User: Which surface of this WGR domain-containing protein does my nanobody cover?

Target: MSNIGFRPGVPASTEDDFEVLTSYRLKGYRRFFGRLRVVRKTDGKMLYPFEGAEDIGPFATQTEALAAAQIYGERIVEGDLANPEF

Starting nanobody: QLQLQESGPGLVKPSETLSLTCTVSGGSVSSGKDAWGWIRQPPGKGLEWIGHILGEKYAQYNPSLENRVTISVDTSKNQFSLKLSSVTAADTAVYYCARPLIRGSSGSGDYFDYRGQGTLVTVSS

Model: It covers one face of a target helix, including A68, I71, Y72, R75 and I76, and nearby loops carrying target F50, E54 and E85. Binder CDR2 and CDR3 make most of the contacts, and binder D34 and D113 form salt bridges with target R75. Numbering is sequential along each chain. All structures and outcomes here are computed predictions, not measurements.

User: Is Q60G+S105R+D110E harmful or helpful to the complex?

Model: Very harmful, by prediction. Binder Q60 hydrogen-bonds to target Y72 and the backbone of target D55 and G57, using a side chain that glycine lacks. Binder S105 lies against target E85, and D110E keeps a negative charge near target E54. The variant has no reliable pose, so blaming the lost glutamine is only an inference.

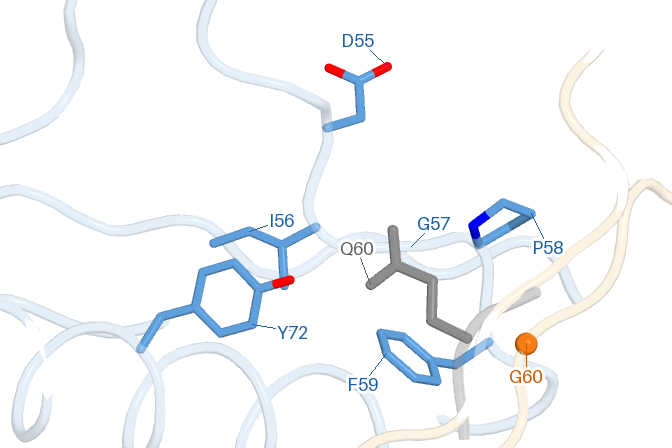
Q60G near target D55, G57 and Y72, with the old side chain gray, the new one orange and target residues blue. Only one of the repeated predictions is pictured each time, with dashes for its possible hydrogen bonds; only those that persist from model to model count as bonds in the text.

User: How would Y58F+R99K+G107Y change the interaction?

Model: It is predicted to weaken it greatly. Binder Y58 rests on target E64, A67 and I71, binder R99 lies against target R75 despite their like charges, and binder G107 grazes target E51. No dependable complex emerges to show whether the lost hydroxyl, the lysine or the added bulk matters.

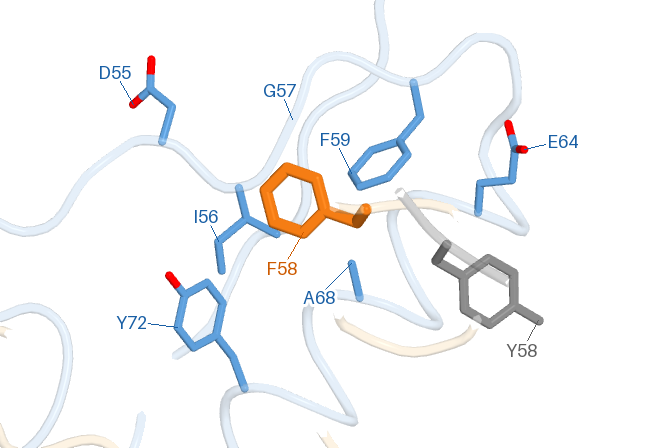
Y58F with target F59, E64, A68 and Y72.

User: Does I102P+D110R give better affinity than the running best?

Model: Yes, better predicted affinity, and this becomes the running best. Binder D110 sits near the like-charged target E54, whereas R110 forms a salt bridge with it. Binder P102 keeps the isoleucine's contacts with target F50, Y72 and I76, trading target R75 for Y48. Binder L101 now meets target R75 and G79, and binder S105 gains a hydrogen bond to target E85 as binder G104 loses one. Both charge matching and a stiffer loop may contribute, but neither mutation is tested alone.

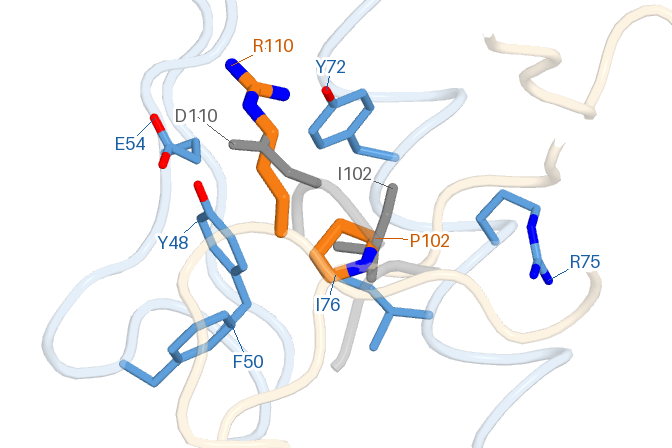
I102P+D110R with target Y48, F50, E54, Y72 and I76.

User: Would L54G+L101Q+G104H harm or help the complex?

Model: It is expected to harm it badly. In the running best, binder L54 covers target I71 and Y72, binder L101 touches target R75 and G79, and binder G104 skims target F50 and E85. Losing both leucines plausibly costs nonpolar packing, though the variant cannot be placed with confidence.

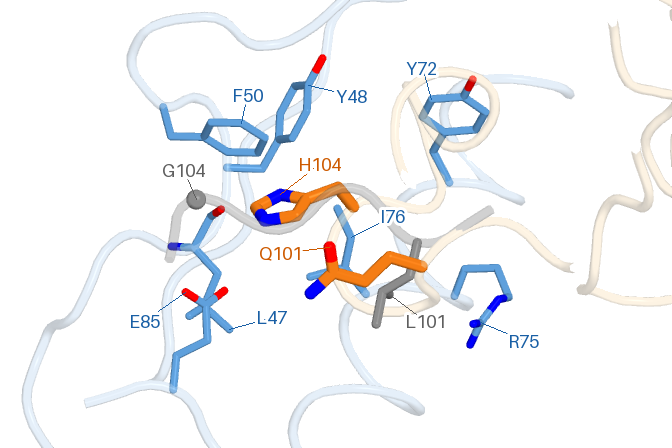
L101Q+G104H laid onto the earlier design's pose, near target F50, R75, I76 and E85.

User: What would R103H+S105G do to the interaction?

Model: It would weaken it sharply, according to the prediction. Binder R103 hydrogen-bonds to the backbone of target N83 and leans on target E85, which also takes hydrogen bonds from binder S105. A shorter histidine and a flexible glycine may release this target loop, but the new pose is uncertain.

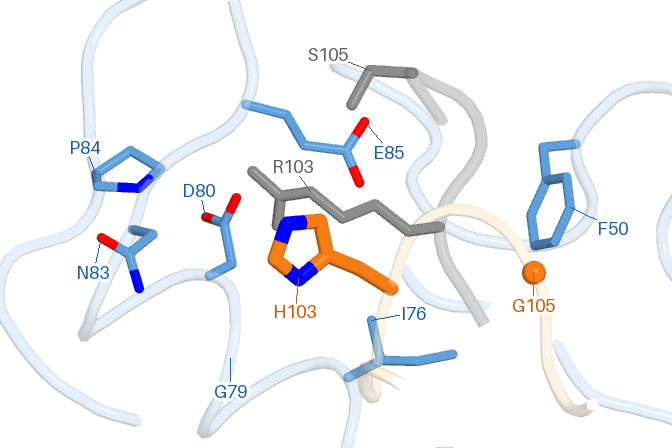
R103H+S105G with target G79, N83 and E85.

User: Does L54G+G109S improve on the running best's affinity?

Model: No, modelled affinity is far poorer, with no trustworthy pose. Binder G109 only brushes target G52 and E54, while binder L54 sits on target I71 and Y72. Both designs containing L54G fare badly, suggesting that this patch needs a side chain over it, although each carries other mutations.

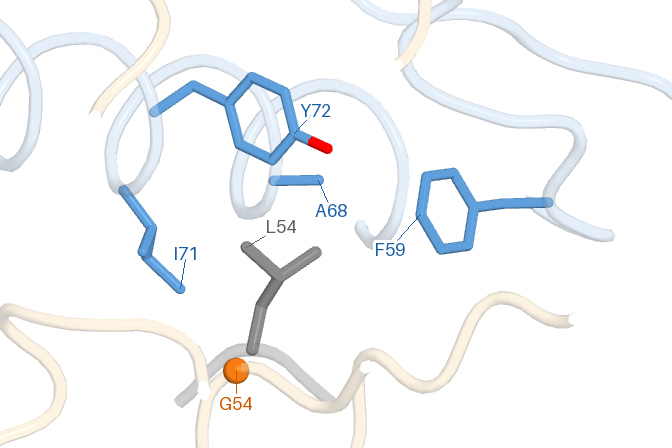
L54G laid onto the earlier design's pose, near target F59, A68, I71 and Y72.

User: Is L54I alone harmful or helpful?

Model: Harmful, as computed. Binder I54 keeps target I71 and Y72 and adds target A68. Elsewhere, however, binder P100 loses its backbone hydrogen bond to target R75, and binder L101 leaves target G79. Isoleucine branches closer to the backbone and may, in this setting, shift how the binder sits.

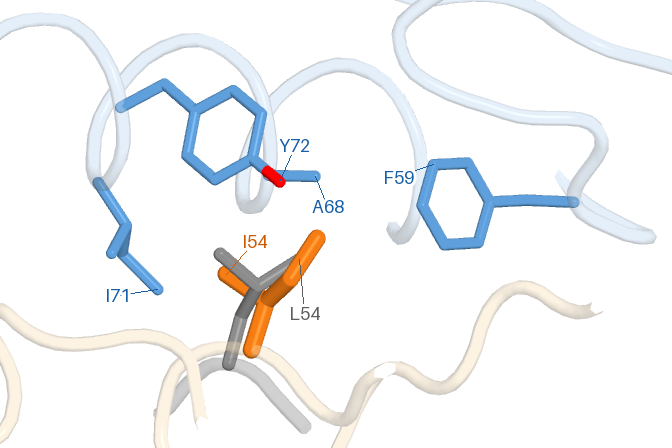
L54I with target F59, A68, I71 and Y72.

User: How would P102W+R103Y change the interaction?

Model: The prediction is a much weaker one. Binder P102 nestles among target Y48, F50, Y72 and I76, where tryptophan may be too large. Tyrosine also removes the positive charge of binder R103 beside target E85. Without a settled pose, both explanations remain tentative.

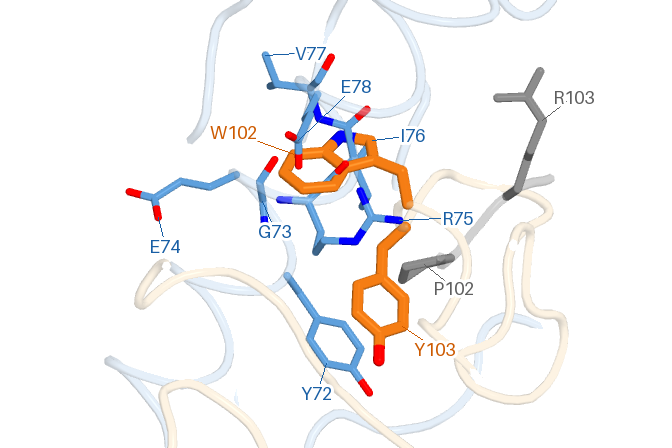
P102W+R103Y laid onto the earlier design's pose, beside target Y72, R75 and I76.

User: Does K33E+A59S+L101I give better affinity?

Model: No, much poorer predicted affinity. Binder K33 only just reaches target I71, E74 and R75, and binder A59 grazes target F59. A glutamate might repel target E74, or isoleucine might spoil the fit of binder L101 against target R75 and G79. The variant's placement is too uncertain to decide.

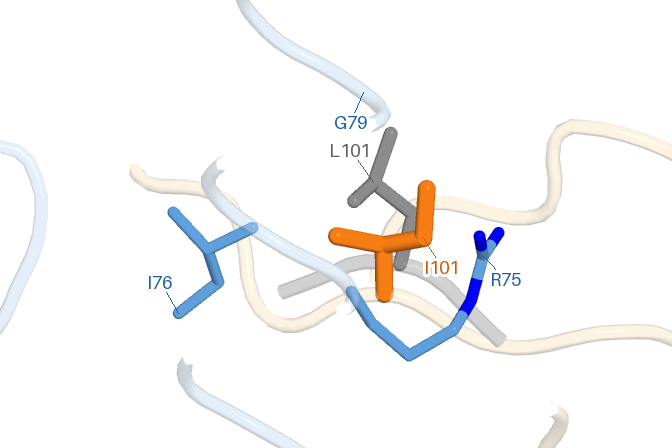
L101I with target R75, I76 and G79.

User: Does G104P harm or help the complex?

Model: Neither; it is predicted to be roughly neutral and is not carried forward. Binder P104 settles on target F50, which the glycine only skims, and binder R103 gains a salt bridge with target E85 and a hydrogen bond to the backbone of target G79. Meanwhile binder P102 loses target F50, and binder S105 loses its hydrogen bonds to target E85. The changes appear to cancel.

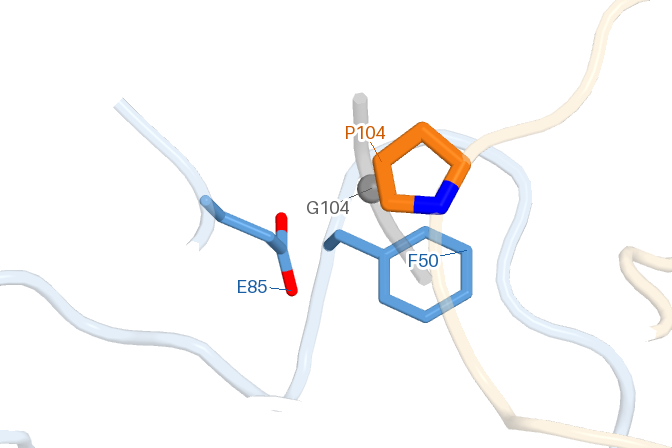
G104P with target F50 and E85.

User: How would G55N+Y58E+L101Q affect the interaction?

Model: It is expected to weaken it greatly. Binder Y58 spans target F59, E64, A67 and I71; glutamate loses the last two and puts a like charge beside target E64. Binder N55 makes only glancing contact. Binder Q101 gains hydrogen bonds to target R75 but leaves target G79, while binder P100 loses its bond to target R75 and binder P102 loses target Y48. Swapping a ring for an acid looks costly, though its share is unknown.

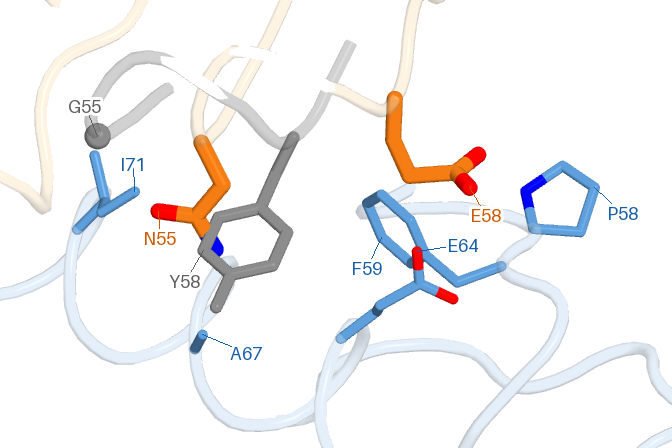
G55N+Y58E with target F59, E64, A67 and I71.

User: Does S108N give better affinity than the running best?

Model: No, computed affinity is about equal, so the serine stays. Either residue scarcely reaches target F50, which probably explains the indifference.

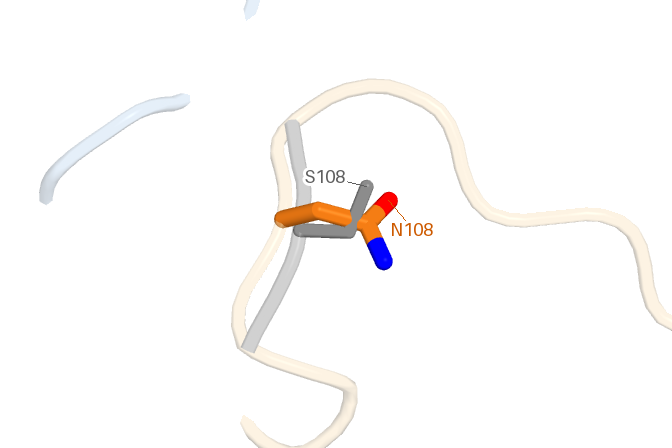
S108N, with no target residue close enough to draw.

User: Is A35L harmful or helpful?

Model: Helpful, by prediction, and it joins the running best. Binder A35 hardly reaches target R75, whereas leucine presses against target Y72 and R75, probably filling spare room beside the helix. Binder R103 also gains a salt bridge with target E85 and a hydrogen bond to the backbone of target G79.

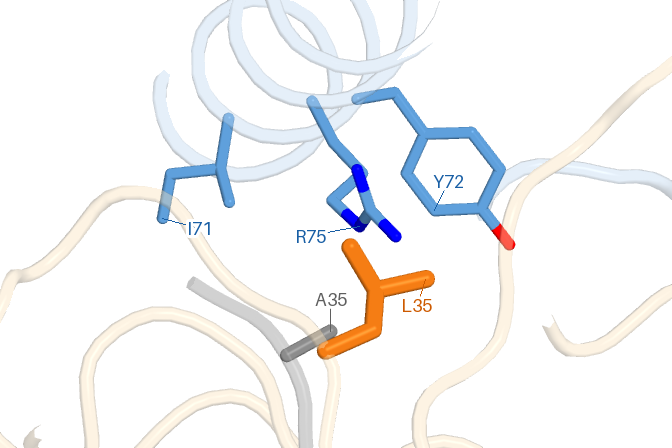
A35L with target I71, Y72 and R75.

User: How would R103H+R110D change the interaction?

Model: It would weaken it severely in the prediction, leaving no credible pose. Binder R103 and R110 form salt bridges with target E85 and E54, respectively. Histidine is mostly uncharged and aspartate is negative, so the likely cost is lost attraction to both acidic loops.

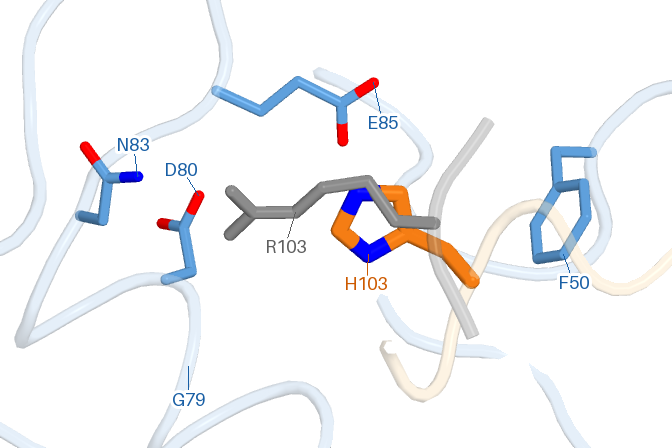
R103H with target G79, D80, N83 and E85.

User: Does L54I+Y58F+G104P give better affinity?

Model: Yes, better modelled affinity, and all three are carried forward. Binder I54 touches target A68, I71 and Y72, as the leucine does in the running best, and binder F58 keeps the tyrosine's partners. Binder P104 takes over target F50 from binder P102, while binder S105 loses its hydrogen bonds to target E85. These contacts do not explain the gain. Before A35L, L54I alone is harmful and G104P neutral, so either Y58F or the changed context could be responsible.

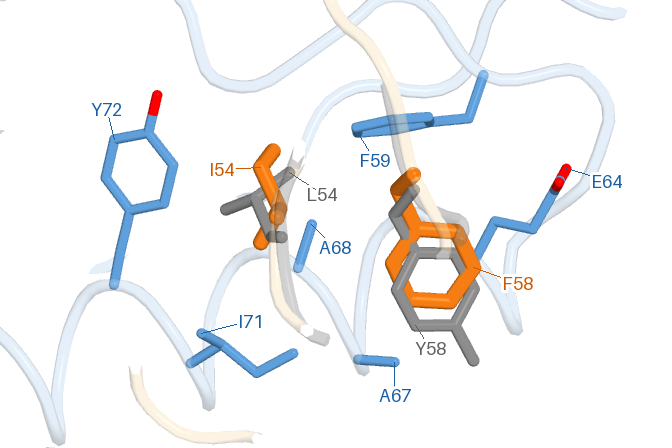
L54I+Y58F with target F59, E64, A67, A68, I71 and Y72.

User: Is K33F+P102Q+R110G harmful or helpful?

Model: Strongly harmful, as predicted. Binder K33 is marginal to the interface, but R110G removes the salt bridge with target E54, and P102Q puts a polar group where proline meets target Y48, Y72 and I76. No reliable pose separates these effects.

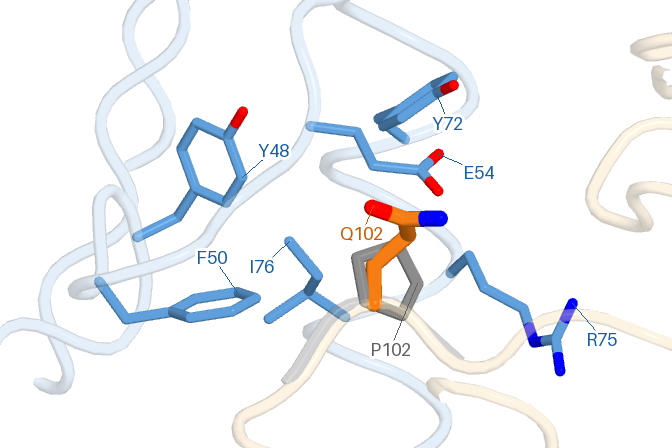
P102Q with target Y48, F50, Y72 and I76.

User: Which design is best overall?

Model: The one carrying A35L+L54I+Y58F+I102P+G104P+D110R, which is predicted to be far better than the start and has a confidently modelled interface.

Its sequence: QLQLQESGPGLVKPSETLSLTCTVSGGSVSSGKDLWGWIRQPPGKGLEWIGHIIGEKFAQYNPSLENRVTISVDTSKNQFSLKLSSVTAADTAVYYCARPLPRPSSGSGRYFDYRGQGTLVTVSS

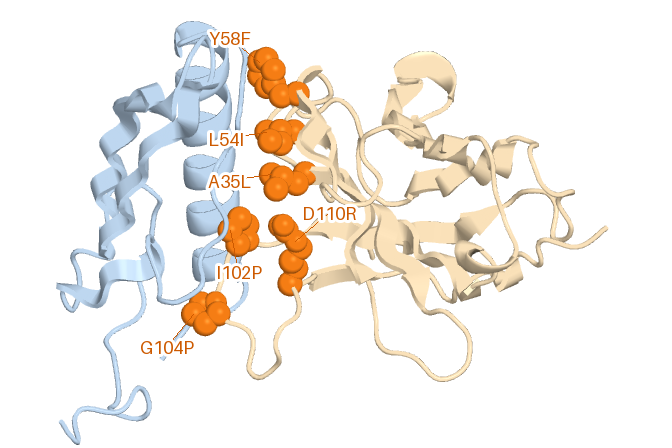
The whole final complex, target pale blue and binder pale orange, with side chains that differ from the start as orange spheres.

User: What does this target want from a binder?

Model: The predictions favor nonpolar cover for the target helix: leucine at binder position 35, an aliphatic side chain at 54 and an aromatic ring at 58, with I54 and F58 favored only as part of a combination. In CDR3, they favor binder L101 against target R75 and G79, and a compact P102 against target Y48, Y72 and I76. Binder P104 is accepted beside target F50.

Around that core, they favor arginines at binder positions 103 and 110, facing target E85 and E54. The best design also retains binder D34 and D113 paired with target R75, and binder Q60 hydrogen-bonded to the target's loop backbone and Y72, though none is tested alone.

They disfavor designs that put acids near target E54 or E64, cut binder position 54 or 60 to glycine, replace binder L101, R103 or R110, or make binder position 102 very bulky or polar. Those warnings come from combined mutations, so each is less certain individually.